# Tuning a minibinder against a DUF5666 protein

The target was a DUF5666 domain-containing protein from a Verrucomicrobiota bacterium: MVAPLAFAQTKKTKVQQTTATQPAATTATATSSIAGTVRKYEPGKTMLIDSTQGALSFALGADARIVDNAGNAVTSPLKPGERVRVYYAGTNQNRTVARLVVED

The starting design was a 92-residue minibinder: SASRAERRAAFRALRRLFYSGGPFGPEAREELLEVIRRALERNDRRALRAIRRQFRIWLRGAERGDEGMPPEDRRRNIRHYRAAIRILDRVL

Predicted structure:
Amino acid sequence: MVAPLAFAQTKKTKVQQTTATQPAATTATATSSIAGTVRKYEPGKTMLIDSTQGALSFALGADARIVDNAGNAVTSPLKPGERVRVYYAGTNQNRTVARLVVED
Amino acid sequence: SASRAERRAAFRALRRLFYSGGPFGPEAREELLEVIRRALERNDRRALRAIRRQFRIWLRGAERGDEGMPPEDRRRNIRHYRAAIRILDRVL
């Protein structure tokens, strides 16, 4: 099935962060991220998003953190259609979620 | 006026391209390849044009980029979609 991805909105938002941050424990050091819309979400297993650059799959590790824009934990299952930014490690077909931000 | 042989060759080329890389994970890759295979088998030109249009949309997205995506991945995606479009052009 050709993915019906014409929805991808790519308006960029500049985020400025000025914090004295301790190194360490946050997987926010994952060097890659991508925005998209949730197509399929299987907690503890996989997630598929529709991005402007294709349908991307991610492994969901036990330690993946799912938060909203305010940083509050999102405990309910993500639904298809939700807008997210996925912070991940790995490349190509071996991407693993470190952190996922649900965007409004 | 692409022949059946040309359409089969196009599918093999697209399959090789998708297995050599690209942004799709295994599930999405196989689903997309199956849609393409059927469209080529049936010479469904409307479906093939829709698939090419979708590749063009993704190419434009890759060209615009995403602030979190490494430049190397962006360039790879651009090359991937350009190649896919060229293959479809052979049979459209």
């Amino acid at each position: 099935m050709v993915a019906p991805l014409a929805f991808a909105q790519t308006k960029k938002t500049k985020v400025q962060q000025t914090t004295a941050t301790q190194p360490a424990a946050t997987t926010a050091t994952a060097t890659s991220s991508i925005a998209g819309t949730v197509r399929k979400y299987e907690p503890g297993k996989t997630m598929l998003i529709d991005s402007t650059q294709g349908a991307l799959s991610f492994a969901l590790g036990a330690d993946a953190r799912i938060v909203d824009n305010a940083g509050n934990a999102v405990t309910s299952p993500l639904k298809p259609g939700e807008r997210v930014r996925v912070y991940y490690a790995g490349t190509n077909q071996n991407r693993t979620v470190a952190r996922l931000v649900v965007e409004d | 006026s692409a022949s059946r042989a040309e359409r089969r060759a196009a599918f093999r080329a697209l399959r090789r391209l998708f297995y050599s890389g690209g942004p799709f994970g295994p599930e999405a890759r196989e689903e997309l390849l199956e849609v393409i295979r059927r469209a080529l088998e049936r010479n469904d030109r409307r479906a093939l044009r829709a698939i090419r249009r979708q590749f063009r949309i993704w190419l434009r997205g890759a060209e615009r980029g995403d602030e979190g995506m490494p430049p190397e991945d962006r360039r790879r995606n651009i090359r991937h979609y350009r190649a896919a479009i060229r293959i479809l052009d052979r049979v459209l």

The site consisted of several target strands and their adjoining loops. Target Gln53 sat among binder Trp58, Ala62, Met69, Asn77 and Tyr81. One binder loop paired its backbone with target Ser33 and carried Asp66 to a salt bridge with target Arg85. Elsewhere, binder Phe24 lay against target Gly54 and Ala55, and binder Glu27 paired with target Lys40.

All structures and binding outcomes here were computed, not measured.

## 1. Trp58→His

Binder Trp58, in helix 3, rested against target Gln53 and Gly54. Histidine brought a large predicted loss, and the starting design remained the running best. The variant could not be placed reliably on the target. The smaller, more polar ring probably failed to cover the flat surface that a glycine exposes.

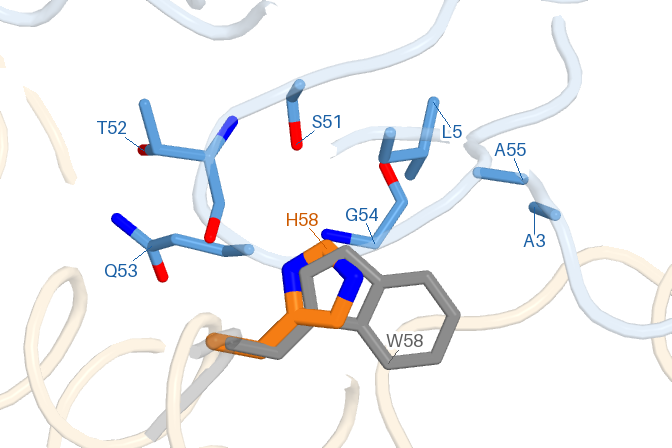
Trp58→His laid onto the earlier pose near target Gln53 and Gly54, with the old side chain gray, the new one orange and target residues blue. Only one of the repeated predictions is pictured each time, with dashes for its possible hydrogen bonds; the discussion ignores those that don't recur across predictions.

## 2. Gly22→Asn/Ile57→Arg

Binder loop residue Gly22 had no consistent partner, while Ile57 in helix 3 grazed target Thr52. The pair gave a predicted gain and became the running best. Asn22 brushed target Asn92, Gln93 and Arg95, and Arg57 still only grazed Thr52. The benefit may have been indirect: binder Gly25 gained a backbone hydrogen bond with target Ala55, and binder Glu31 a salt bridge with target Arg39, although binder Met69 lost its bond to target Ser33.

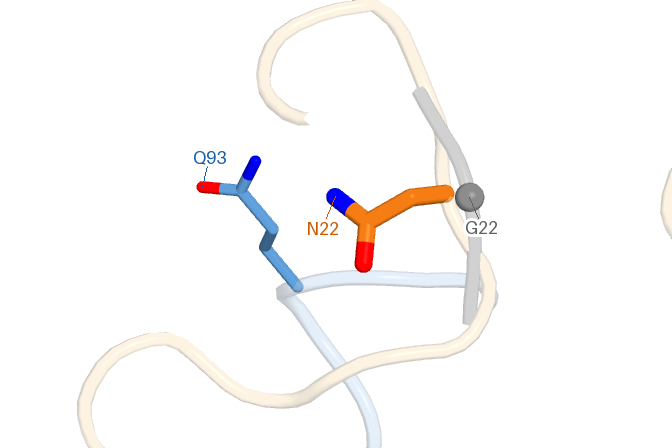
Gly22→Asn beside target Gln93.

## 3. Gly25→Ser/Gly65→Asn

Both glycines sat in binder loops, Gly25 bonding to the backbone of target Ala55 and Gly65 skimming target Gln53. A large predicted loss followed, and the variant was dropped. No dependable pose emerged. Either side chain might have disturbed its loop's shape, but their effects could not be separated.

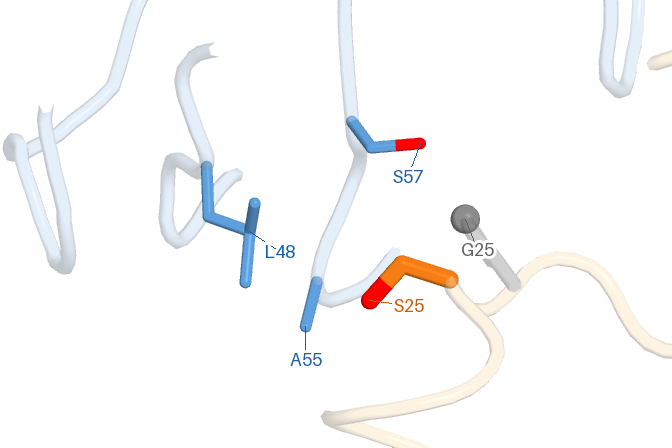
Gly25→Ser near target Leu48, Ala55 and Ser57.

## 4. Asn22→Gly/Ala28→Val/His80→Phe

Binder Asn22 lay loosely by target Asn92, Gln93 and Arg95, and Ala28 in helix 2 just reached target Arg39, Leu48 and Ala55. Binder His80, in helix 4, had no lasting contact. After a predicted gain, all three changes entered the running best.

Val28 now pressed against target Leu48, a plausible hydrophobic benefit, whereas Phe80 found no partner. Binder Met69 recovered its backbone bond, while the recent Gly25 and Glu31 interactions disappeared. No single change could be credited.

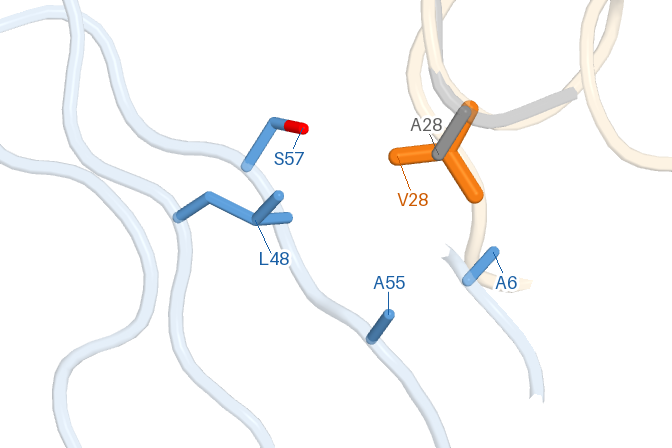
Ala28→Val near target Leu48 and Ala55, with the old binder laid onto the new pose.

## 5. Ala62→Leu

In helix 3, binder Ala62 sat snugly against target Gln53. Leucine produced a predicted loss and was not kept. It still met Gln53, but the binder shifted, gaining contacts through Gly22 and Trp58 while its Asp66 left target Ile34, Ala35 and Arg85. The space was probably too tight for leucine.

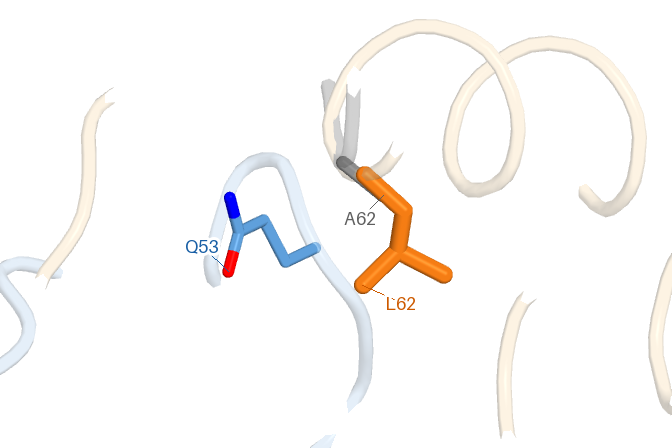
Ala62→Leu beside target Gln53.

## 6. Arg76→Glu

Binder Arg76, in helix 4, made only glancing contact with target Asn92. Reversing its charge yielded a predicted gain and a new running best. Glu76 hydrogen-bonded to target Gln93, and the backbone of binder Gly22 bonded to both Asn92 and Gln93. A carboxylate readily accepts hydrogen bonds from amides, which likely suited this target loop.

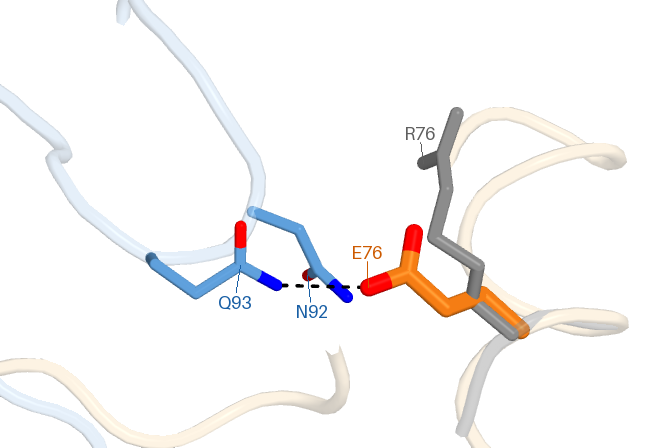
Arg76→Glu with target Asn92 and Gln93.

## 7. Glu31→Asp/Glu76→Asp

Binder Glu31, in helix 2, grazed target Ala6, and Glu76 bonded to target Gln93. Shortening both left the prediction about level, so the running best stood. Asp31 lost contact, Asp76 bonded to target Asn92 instead, and the backbones of binder Phe18 and Gly21 engaged Gln93. The target loop apparently accommodated either acid.

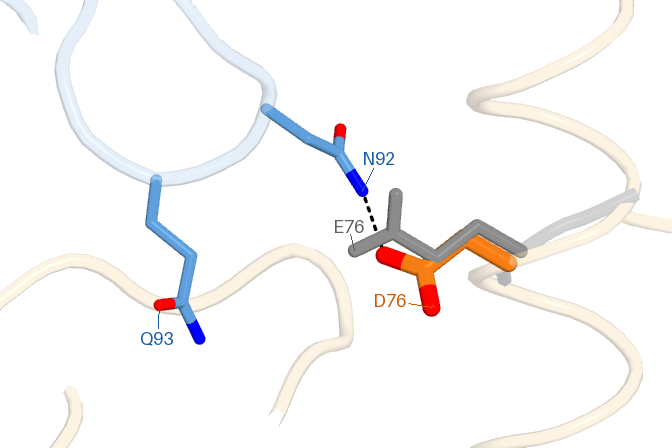
Glu76→Asp with target Asn92 and Gln93.

## 8. Gly22→Asn/Glu31→Ile/Ala47→Ser

Binder Gly22 held target Asn92 and Gln93 through its backbone, Glu31 brushed target Ala6, and Ala47 in helix 3 had no regular partner. The result was a predicted loss, and the changes were discarded.

Asn22 bonded to Gln93 but not Asn92, and Ile31 met target Ala8. Despite new bonds to target Ser57, binder Asp73 lost its packing against Asn92, and binder Glu76 its bond to Gln93. Disturbing that loop may have been costly, although Asn22 had accompanied a predicted gain before Glu76 arrived.

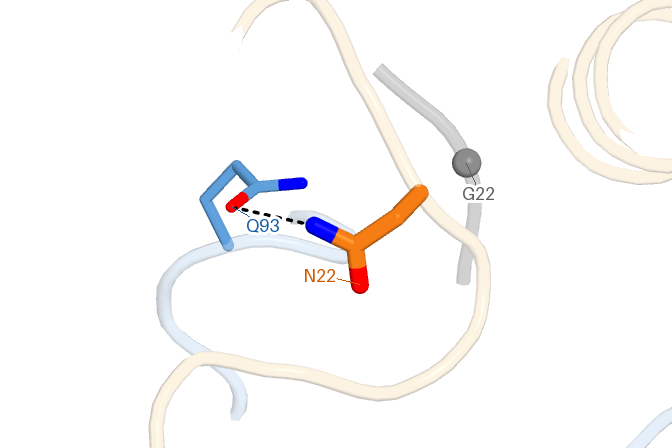
Gly22→Asn by target Gln93, with the old binder laid onto the new pose.

## 9. Arg46→Tyr

Binder Arg46, in helix 3, made no sustained contact with the target. Tyrosine was predicted to be neutral and was not adopted. It found no partner either, suggesting that this position lay outside the interface.

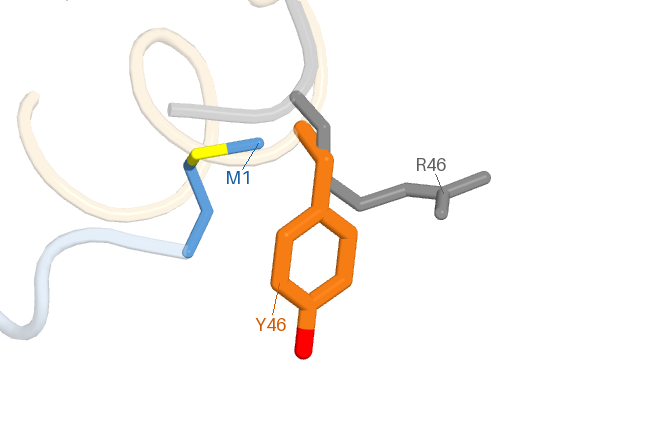
Arg46→Tyr, shown with target Met1.

## 10. Gly21→Asp

Binder loop residue Gly21 lightly touched target Gln93. The prediction hardly moved, and glycine stayed. Aspartate made the same faint contact, so there seemed to be room for a side chain but little for this one to do.

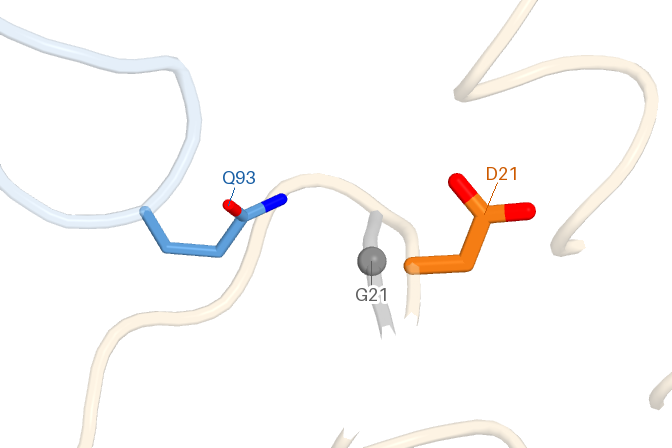
Gly21→Asp near target Gln93.

## 11. Asp66→Glu

From its loop, binder Asp66 leaned on target Ile34, bonded to the backbone of Ala35 and paired with Arg85. Glutamate brought neither predicted gain nor loss and was not retained. Yet those contacts vanished, as did the bond from binder Gly68 to target Ser33. A new backbone bond from binder Glu67 to Arg85 may have compensated, but the contacts did not fully explain the tolerance.

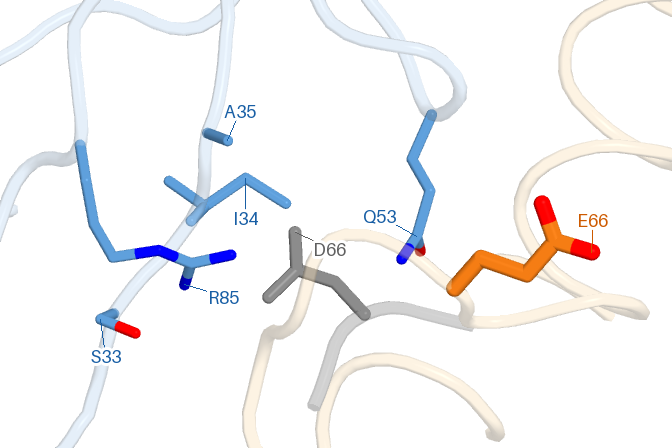
Asp66→Glu near target Ile34, Ala35 and Arg85.

## 12. Gly25→Thr/Asp73→Ile

Binder Gly25 now skimmed target Ser57 and Gln93, while Asp73 in helix 4 rested on target Asn92. Predicted binding was about unchanged, leaving the running best in place. Thr25 settled against Ser57 and Gln93, and Ile73 kept the Asn92 contact. Binder Glu27 lost its salt bridge to target Lys40 as binder Glu67 gained one to target Arg85, possibly an even trade.

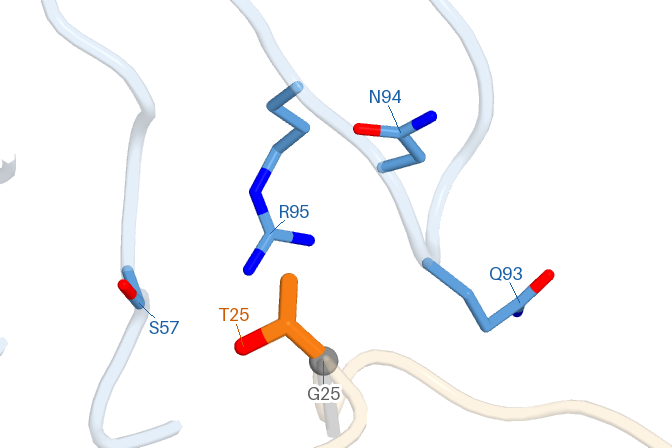
Gly25→Thr beside target Ser57 and Gln93.

## 13. Gly21→Asp/Val28→Ala

Binder Gly21 grazed target Gln93, and Val28 now lay lightly against target Ala6, Leu48, Ala55 and Ser57. This variant showed a predicted loss and was set aside. Ala28 reached only Ala55. Because Gly21→Asp alone had been neutral, the likely cause was the removal of valine's hydrophobic bulk.

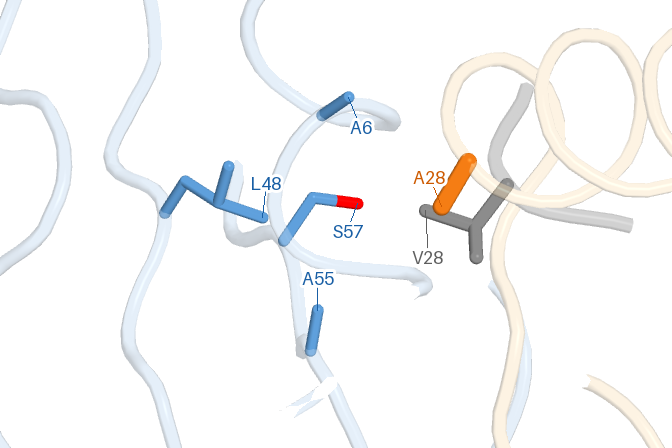
Val28→Ala among target Ala6, Leu48, Ala55 and Ser57.

## 14. Gly22→Pro/Glu27→Asn/Glu31→Ser

Binder Gly22 bonded to target Asn92 and Gln93; in helix 2, Glu27 paired with target Lys40 and Glu31 brushed target Ala6. The predicted loss was large, and nothing was carried forward.

Pro22 lay against Gln93 without those backbone bonds, while Asn27 and Ser31 had no stable partners. Binder Glu76 also lost its bond, and Tyr81 its packing against target Gln53. Proline's rigidity, its missing backbone NH and the removed charges could each have contributed.

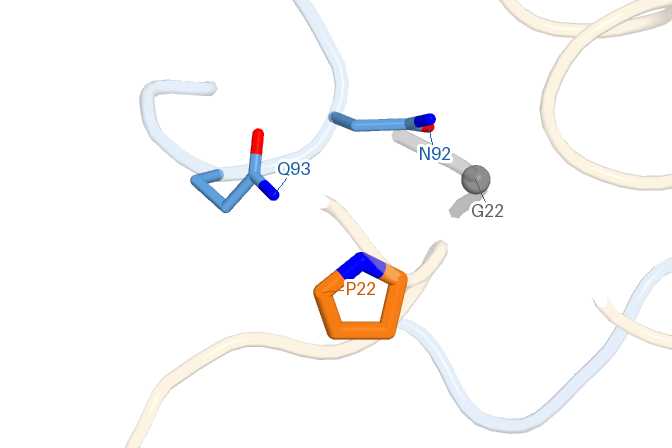
Gly22→Pro with target Asn92 and Gln93.

## 15. Gly21→Ser/Trp58→Ser

Binder Gly21 sat at the edge of target Gln93, and Trp58 covered target Gln53 and Gly54. The serines gave a large predicted loss and were rejected. In a shifted pose, Ser58 reached Gln53 but not Gly54, and the Ser21 backbone bonded to Gln93 while binder Glu76 let go. Given the histidine result, losing the broad tryptophan ring was the likelier cause.

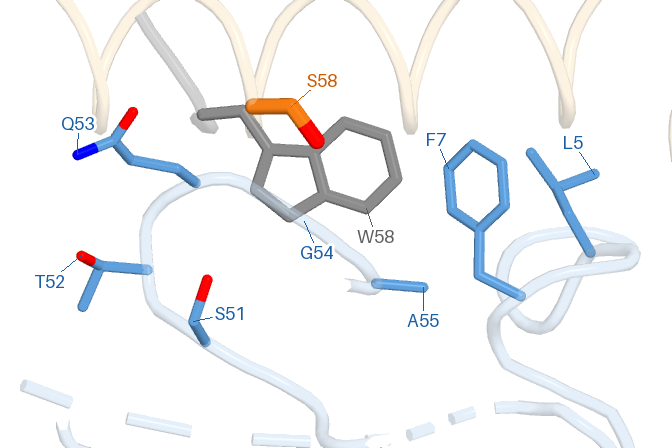
Trp58→Ser near target Gln53 and Gly54.

## 16. Gly65→Ala

Binder loop residue Gly65 just reached target Gln53. Alanine made no appreciable predicted difference and was not kept. It had no persistent contact, and binder Asp66 lost its bond to target Ala35, again suggesting a forgiving stretch of loop.

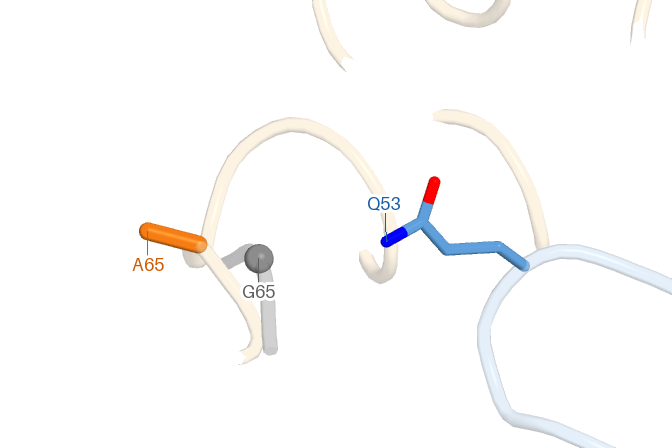
Gly65→Ala near target Gln53.

## What this target wanted from a binder

The overall best was variant 6, carrying Ala28→Val/Ile57→Arg/Arg76→Glu/His80→Phe. It showed a large predicted gain over the start and a confidently modelled interface.

Its sequence: SASRAERRAAFRALRRLFYSGGPFGPEVREELLEVIRRALERNDRRALRAIRRQFRRWLRGAERGDEGMPPEDRRENIRFYRAAIRILDRVL

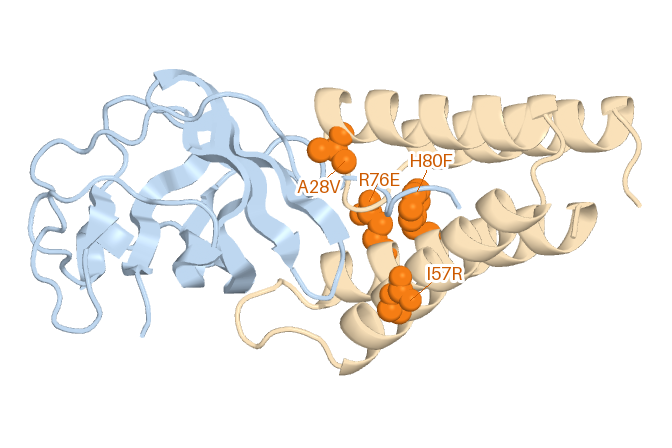
The final complex, with the target pale blue, the binder pale orange and side chains differing from the start as orange spheres.

The predictions favored a broad aromatic side chain, binder Trp58, over target Gln53 and Gly54, with a small Ala62 beside it. Binder Met69, Asn77 and Tyr81 completed this core but were never varied. At target Asn92 and Gln93, the predictions favored an acid at binder position 76, supported by backbone bonds from Gly22. Near target Leu48, they preferred valine to alanine at binder position 28.

Salt bridges seemed more negotiable, since those of binder Glu27 and Asp66 each disappeared in a neutral variant. The contributions of binder Arg57 and Phe80 were never isolated.

The predictions argued against shrinking binder Trp58 or Val28 and against crowding position 62. They also disfavored Gly22→Pro/Glu27→Asn/Glu31→Ser and Gly25→Ser/Gly65→Asn, although other substitutions at 25 and 65 were tolerated in a later background.